# A nanobody against a halobacterial output domain

The target was a halobacterial output domain-containing protein from unclassified Halobacteriales.

Target sequence: MESVPGRIVGRIVNEVARETGRDPVALPPLYEIVDPDALSVVVETLDNGTVAFRYAECEVALQSGEGIDVRPVDQSGDERTGASEHLE

Starting nanobody, numbered sequentially along its chain: QVQLQESGGGLVQSGGSLRLSCAASRNINTLFVVGWYRQAPGNQRELVASILRSDVVAYVDSVKGRFTISRDIAENTVYLQMNSLNPEDTAVYYCKGMARYGGETYEYWGKGTQVTVSS

Folding the sequences together gives this model.
């Protein structure tokens, strides 16, 4: 029987692998980004809430009792457009 | 052992803002999760927001976009900035920290600070 943290880790890694087209074993270990036990505590304690973080160049969002939303780190100007004020 | 002390509560009008502080007696980075909880009279204590040691944050949907949790390691303090307050936010707010030592999990609670939002 897998623990709740083990199931969450596996789901996150698999969803990120699917989104990025990468082999799950080639992704960085999730524990280098977030403590799985801490994540499980928060997800299990939230009542209608969300946890979000970056992992493997993706934005990962966990909703209590629901699925995992994964999207690539977007084109936010904060990270890619240092001095540019307007890009049309 | 870690002692947590909340401050910053008070009476505020609807639409107003408050910033709560949770000061830790020891290096706050020894807590792998710090969370703000609230309890209104007659209700169960509920998690409002959490911050993990890695700075991952979580919010209950009813406060998302209005509340911001943050940590200042140099001040040994976790903050909860509460904006656009409404009367339903009225509660005693508690800071909780969790530590892991020797394979055991320990929980530390502050004494709470009252937040009252008048209509």
């Amino acid at each position: 029987m897998e623990s709740v943290p083990g199931r969450i880790v596996g789901r996150i890694v698999n969803e990120v692998a699917r989104e990025t087209g990468r082999d799950p074993v080639a992704l960085p270990p999730l524990y280098e980004i977030v403590d799985p036990d801490a994540l499980s505590v928060v997800v299990e304690t939230l009542d209608n809430g969300t946890v979000a973080f970056r992992y493997a160049e993706c934005e990962v969002a966990l909703q209590s009792g629901e699925g995992i939303d994964v999207r690539p780190v977007d084109q936010s100007g904060d990270e890619r457009t240092g001095a540019s004020e307007h890009l049309e | 052992q870690v002692q947590l002390q909340e401050s910053g509560g008070g009476l505020v009008q609807s639409g107003g803002s408050l910033r709560l502080s949770c000061a830790a007696s020891r290096n706050i980075n020894t807590l792998f999760v710090v969370g703000w909880y609230r309890q209104a009279p007659g209700n169960q204590r509920e998690l409002v927001a959490s911050i993990l040691r890695s700075d991952v944050v979580a919010y209950v949907d009813s406060v998302k976009g209005r509340f911001t949790i943050s940590r200042d390691i140099a001040e040994n303090t976790v903050y909860l900035q509460m904006n656009s307050l409404n009367p339903e936010d009225t509660a005693v707010y508690y800071c909780k920290g969790m530590a892991r030592y020797g394979g055991e999990t320990y929980e530390y609670w502050g004494k709470g600070t009252q937040v009252t939002v008048s209509s």

All structures and binding outcomes here are computed predictions, with no experimental measurement behind them.

## CDR2 and the target's strand

The first mutant carried threonine in place of the nanobody's Ala58 and leucine in place of Tyr59. In CDR2, Ala58 had rested on target Val51, and Tyr59 had shared a backbone hydrogen bond with target Thr50. Following these substitutions, the binder was predicted to bind far less tightly than the working design, here the starting nanobody. No reliable pose emerged, so neither substitution could be singled out.

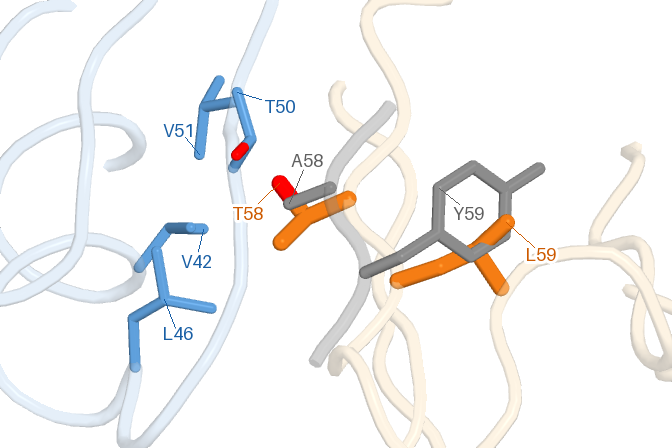
Thr58 and Leu59 are shown with target Val42, Leu46, Thr50 and Val51, with old side chains gray, new ones orange and target residues blue. In every panel, a dashed line is a polar contact in that particular model; the description keeps to bonds found in a majority of the models.

The next mutant had arginine in place of Tyr59 and tyrosine in place of CDR3's Arg100, which had formed salt bridges with target Asp35 and Asp37. Relative to the working design, this greatly weakened the predicted association. Arg59 kept the backbone bond, but Tyr100 only grazed Asp37, and the binder shifted, losing packing on target Val42 and Thr45. The missing charge was a plausible contributor.

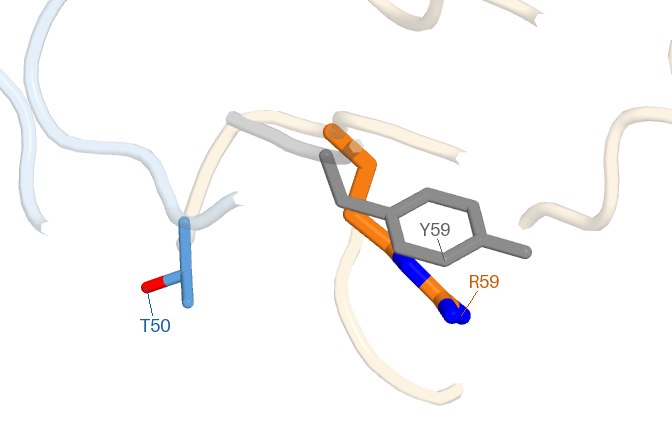
Arginine in place of Tyr59 is shown with target Thr50.

## The helix around Ala38

Tyrosine in place of CDR1's Phe32 and glycine in place of CDR2's Leu52 altered two residues that had lain against target Ala38. The pair was predicted to be strongly affinity-reducing. The binder moved, both new residues made only glancing contacts, and framework Tyr37 and Leu47 lost their packing around target Thr45. Glycine probably left a hydrophobic gap.

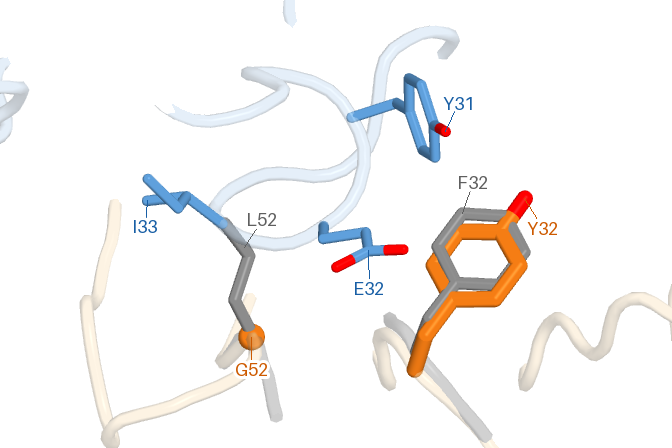
Tyr32 and Gly52 are shown with target Tyr31, Glu32 and Ile33, the old binder laid onto the new pose.

With only valine in place of Phe32, the ring covering target Ala38 was removed. The binder was predicted to bind much less tightly. Val32 scarcely reached the target, and Arg100 lost its bridge to Asp35, although these changes need not explain the whole decline.

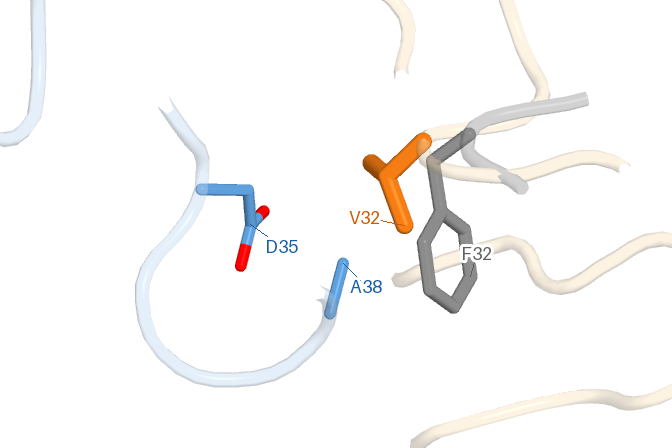
Valine in place of Phe32 is shown with target Asp35 and Ala38.

Proline in place of Leu52 changed the other of those two contacts with target Ala38. This sharply weakened the modelled association, and no dependable pose was found. Proline has little reach and restricts the backbone, either of which could have disturbed CDR2.

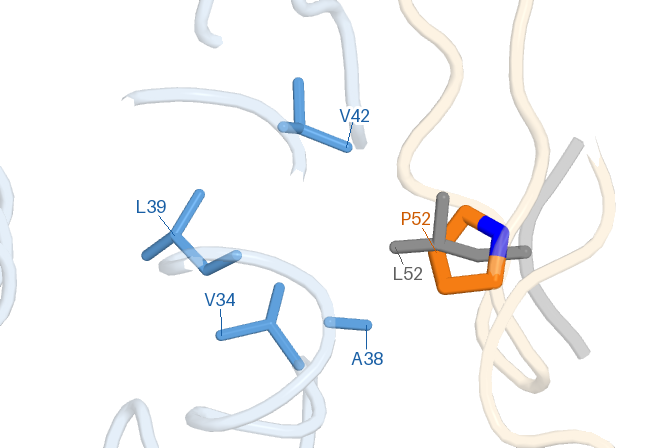
Proline in place of Leu52 is shown with target Val34, Ala38, Leu39 and Val42.

## Between helix and strand

One mutant combined alanine in place of Val33, another contact with target Ala38, with leucine in place of Ala58 and valine in place of Tyr59, both along the target's strand. The set was predicted to be strongly affinity-reducing and gave no credible pose. Crowding at position 58 was one possible cause.

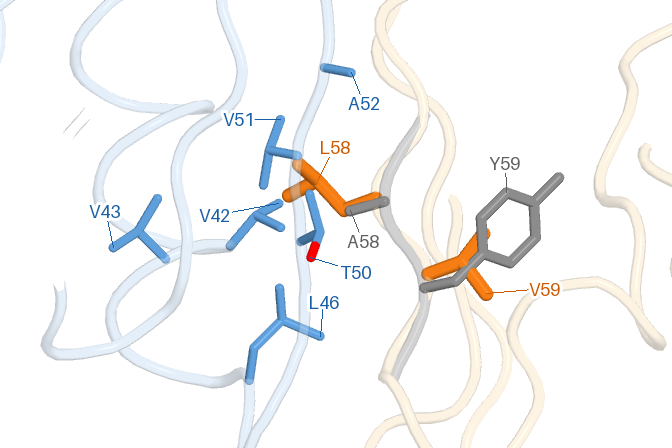
Leu58 and Val59, laid onto the earlier design's pose, are shown with target Val42, Leu46, Thr50 and Val51.

Leucine in place of Val57, which had only brushed target residues 50 to 52, accompanied isoleucine in place of Tyr59. The binder was expected to bind far less tightly. Leu57 gained a backbone hydrogen bond to target Ala52 and Ile59 kept the one to Thr50, while binder Ser50 lost its packing on Val42. These contacts did not account for so large a decline.

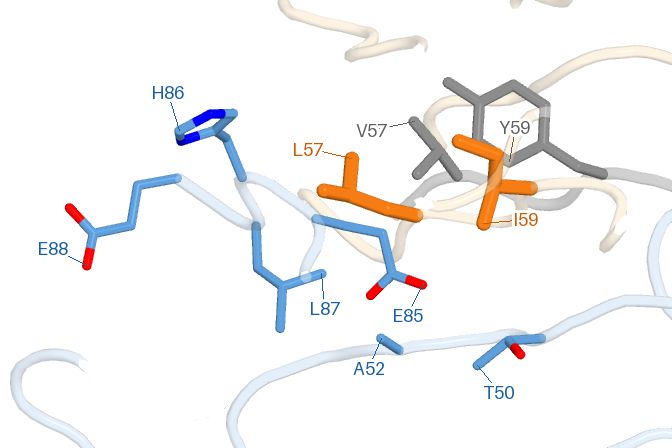
Leu57 and Ile59 are shown with target Thr50 and Ala52.

Leucine in place of Val57 was then combined with isoleucine in place of both Phe32 and Val33, each previously against target Ala38. The predicted association was essentially unaltered, and the working design stayed. Ile33 reached Ala38, Val41 and Val42, Leu52 gained Val42, and Leu57 again bonded to Ala52. These gains may have offset Ile32's faint contact and Arg100's lost bridge to Asp35. Leu57's tolerance here cast suspicion on Ile59 in the previous mutant.

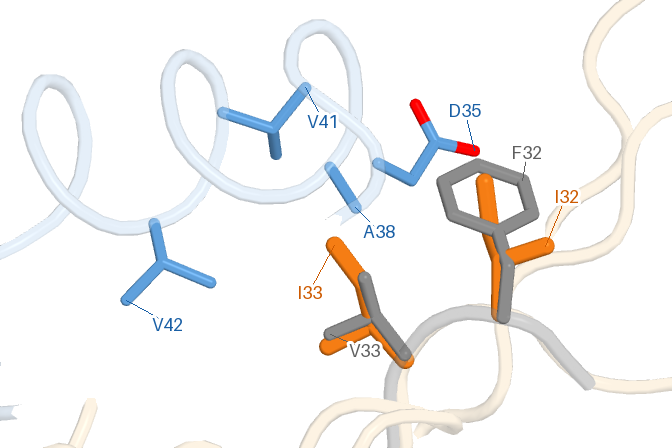
Ile32 and Ile33 are shown with target Asp35, Ala38, Val41 and Val42.

Isoleucine in place of Leu52, valine in place of Ser54 and serine in place of Ala58 changed contacts with target Ala38, the Ile33 backbone and Val51, respectively. The combination was predicted to be affinity-reducing. Ile52 packed on Val34, Ala38 and Val42, and Ser58 retained Val51, but binder Ser50 left Val42. Val54 made no lasting contact, suggesting a cost for losing serine's hydrogen bond.

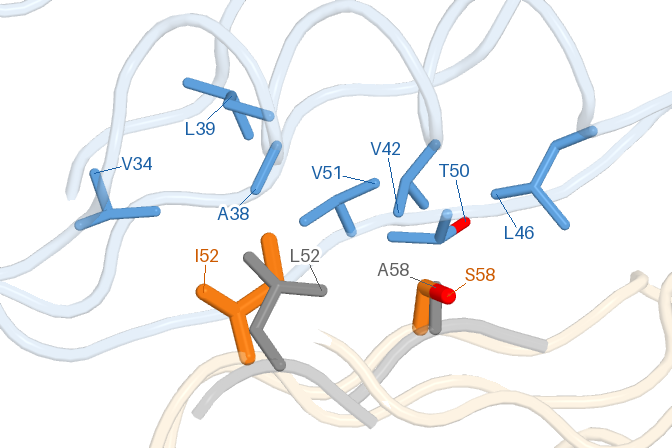
Ile52 and Ser58 are shown with target Val34, Ala38, Val42 and Val51.

## CDR3 and the aspartate pair

Lysine in place of Arg100 exchanged the side chain bridging target Asp35 and Asp37. The binder was predicted to bind about as tightly as the working design, which was retained. Lysine made both salt bridges, suggesting that charge and reach mattered more than arginine's particular shape.

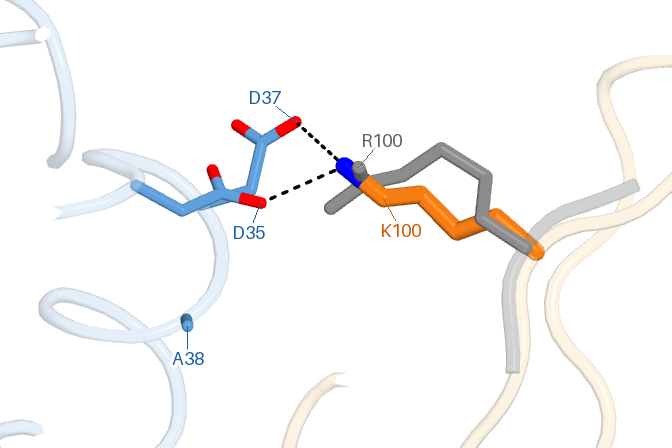
Lysine in place of Arg100 is shown with target Asp35, Asp37 and Ala38.

The following mutant had isoleucine in place of the lightly engaged Val57, glutamate in place of Met98, which had packed on target Val41, and glycine in place of the bridging Arg100. Together they greatly weakened the computed association. Ile57 remained marginal, Glu98 hardly met Val41, and Gly100 had no stable contact. Removing a positive charge and adding a negative one probably suited this acidic surface poorly.

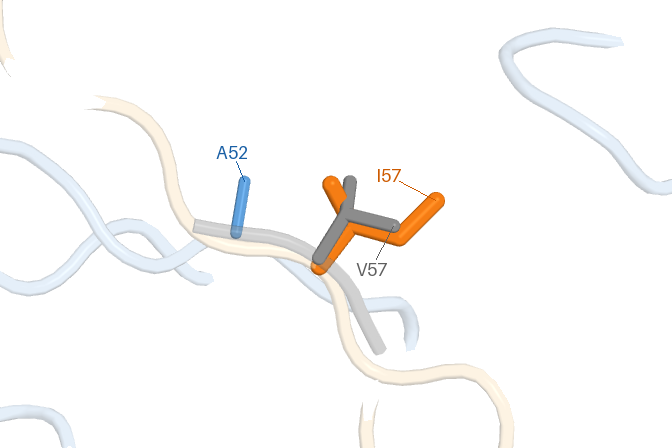
Isoleucine in place of Val57 is shown with target Ala52.

## The hydrophobic face around Val42

Isoleucine in place of Ser50 enlarged a CDR2 residue lying against target Val42. It was predicted to be strongly affinity-reducing. Ile50 still met Val42, and Phe32 and Arg100 gained packing on target Asp37, but Val56 lost target Val34. The bulky branch may have pushed CDR2 out of position.

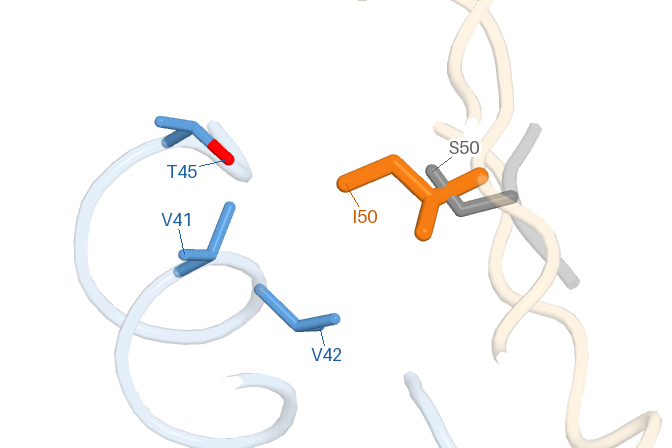
Isoleucine in place of Ser50 is shown with target Val41, Val42 and Thr45.

Methionine in place of Leu52 again varied the contact with target Ala38. The binder was predicted to bind more tightly, and this mutant became the working design. Met52 spread over Val34, Ala38, Leu39 and Val42, while Phe32 gained Asp37 and Ser50 eased away from Val42. The flexible chain probably filled this nonpolar patch more fully.

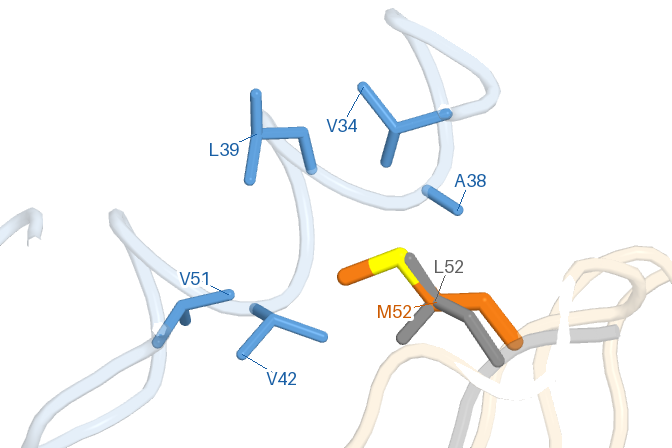
Methionine in place of Leu52 is shown with target Val34, Ala38, Leu39, Val42 and Val51.

Next came proline in place of Ser50, now barely against target Val42, leucine back in place of the broadly packed Met52, and glycine in place of Ala58, on target Val51. These strengthened the predicted association, and all were carried forward. Pro50 packed on Val42, Leu52 covered Ala38 and Leu39, Gly58 only skimmed the strand, and Phe32 lost Asp37. Compact residues at 50 and 58 may have seated CDR2 better, though their effects were not separated.

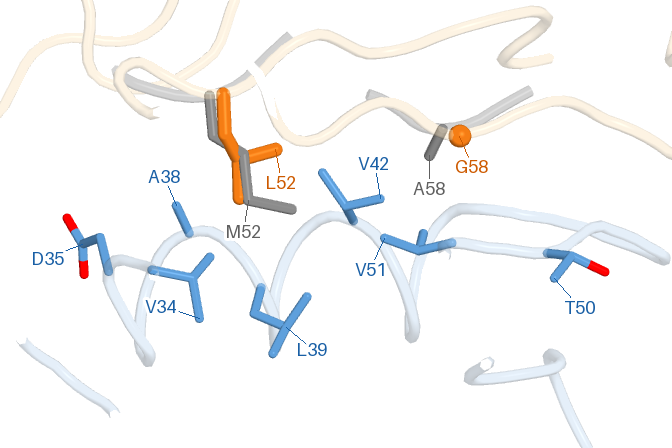
Leu52 and Gly58 are shown with target Ala38, Leu39, Val42, Thr50 and Val51.

Alanine in place of Gly58, which skimmed the strand, was paired with glutamine in place of Met98, on target Val41. The pair was predicted to be affinity-reducing. Ala58 regained Val51, Gln98 kept Val41 and Phe32 regained Asp37, but Tyr59 lost its backbone bond to Thr50. The added methyl may have held the strands apart, or polar glutamine may have suited Val41 less well.

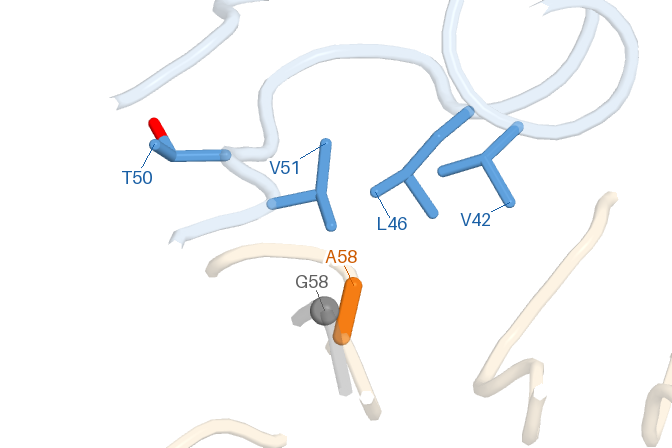
Alanine in place of Gly58 is shown with target Val42, Leu46, Thr50 and Val51.

## CDR1 and the strand contact

Aspartate in place of Phe32 and isoleucine in place of Val33 changed residues then packing on target Ala38 and Val42, respectively. The binder was predicted to bind more tightly and became the working design. Ile33 spanned Ala38, Val41 and Val42, whereas Asp32 sat near the like-charged target Asp35 and framework Tyr37 lost Thr45. Isoleucine's wider packing was the likelier benefit, although it was never tested alone.

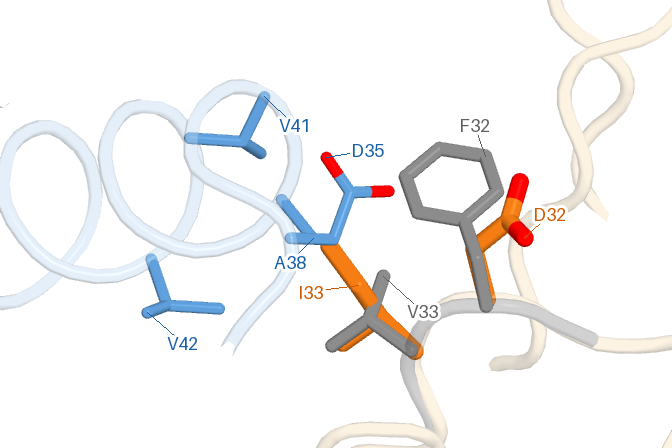
Asp32 and Ile33 are shown with target Asp35, Ala38, Val41 and Val42.

Tryptophan in place of Val57 and phenylalanine in place of Gly58 put aromatic rings at two positions in light contact with the target's strand. They severely weakened the predicted association, leaving no trustworthy pose. There was probably too little room for such bulk.

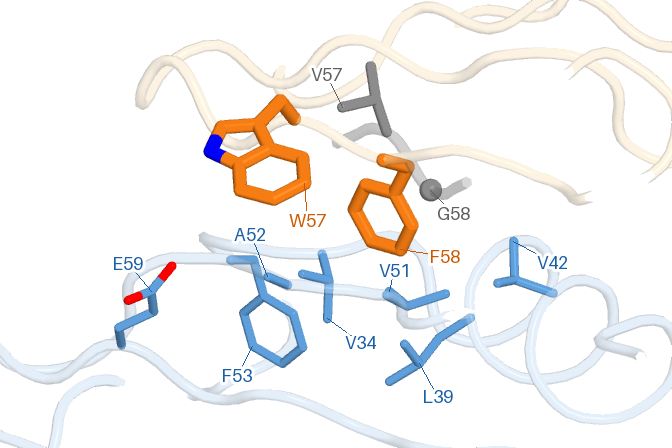
Trp57 and Phe58 are shown with target Val42, Val51, Ala52 and Phe53.

Glutamate in place of Asp32 lengthened the side chain near target Asp35. It was predicted to be affinity-neutral and was not kept. The like charges remained close, so little had apparently changed.

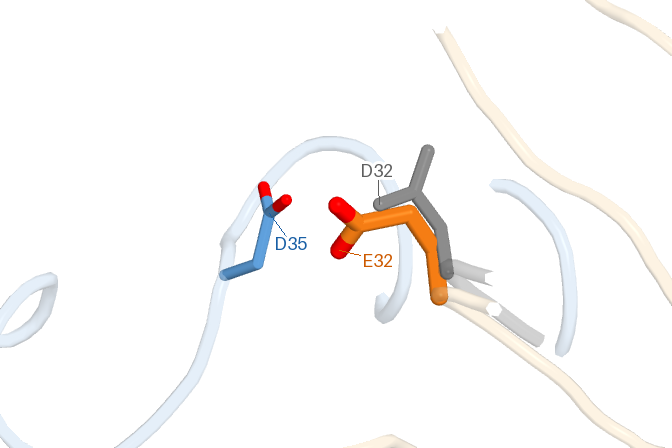
Glutamate in place of Asp32 is shown with target Asp35.

Tyrosine in place of Asp32 removed the charge beside target Asp35. The binder was expected to bind about as tightly as the working design, which stood. Tyr32 packed on Ala38 without evident benefit, suggesting that position 32 mattered little with Ile33 present.

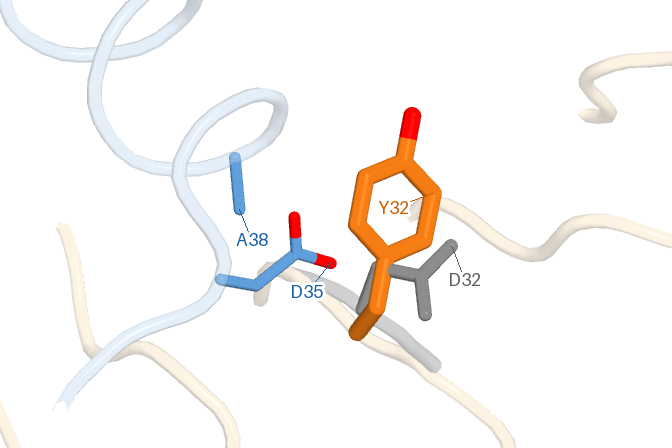
Tyrosine in place of Asp32 is shown with target Asp35 and Ala38.

## What the target favored

The best design differed from the start by Asp32, Ile33, Pro50 and Gly58. It had a confidently modelled interface and was predicted to bind far more tightly.

Final sequence: QVQLQESGGGLVQSGGSLRLSCAASRNINTLDIVGWYRQAPGNQRELVAPILRSDVVGYVDSVKGRFTISRDIAENTVYLQMNSLNPEDTAVYYCKGMARYGGETYEYWGKGTQVTVSS

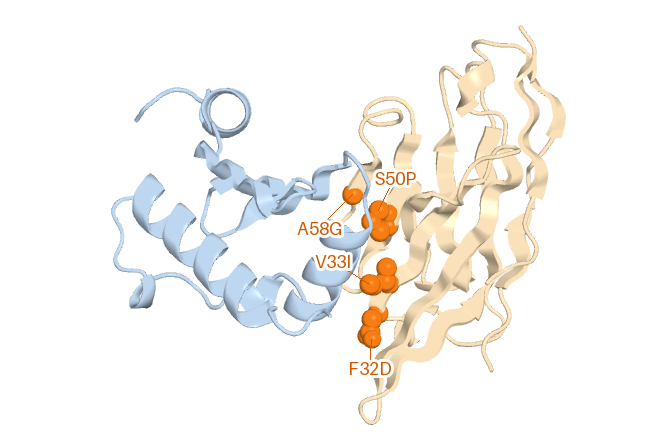
The final complex is shown with the target pale blue, the binder pale orange and the side chains that differ from the start as orange spheres.

The predictions favored hydrophobic cover of the target's helix from Ala38 to Val42: isoleucine at binder position 33, compact proline at 50, leucine or methionine at 52 and methionine at 98. Binder Leu47 covered target Thr45 and Leu46, and Val56 covered Val34 and Phe53. The target's aspartate pair suited arginine or lysine at 100. Along the strand, the best arrangement had glycine at 58, with backbone bonds from Tyr59 to Thr50 and Asp61 to Asn48.

The models disfavored isoleucine at 50, proline at 52 and, before Ile33 was introduced, valine at 32. Mutants with glycine at 52, bulk at 58, a replacement for Tyr59 or no positive charge at 100 also fared poorly, although each carried other substitutions too.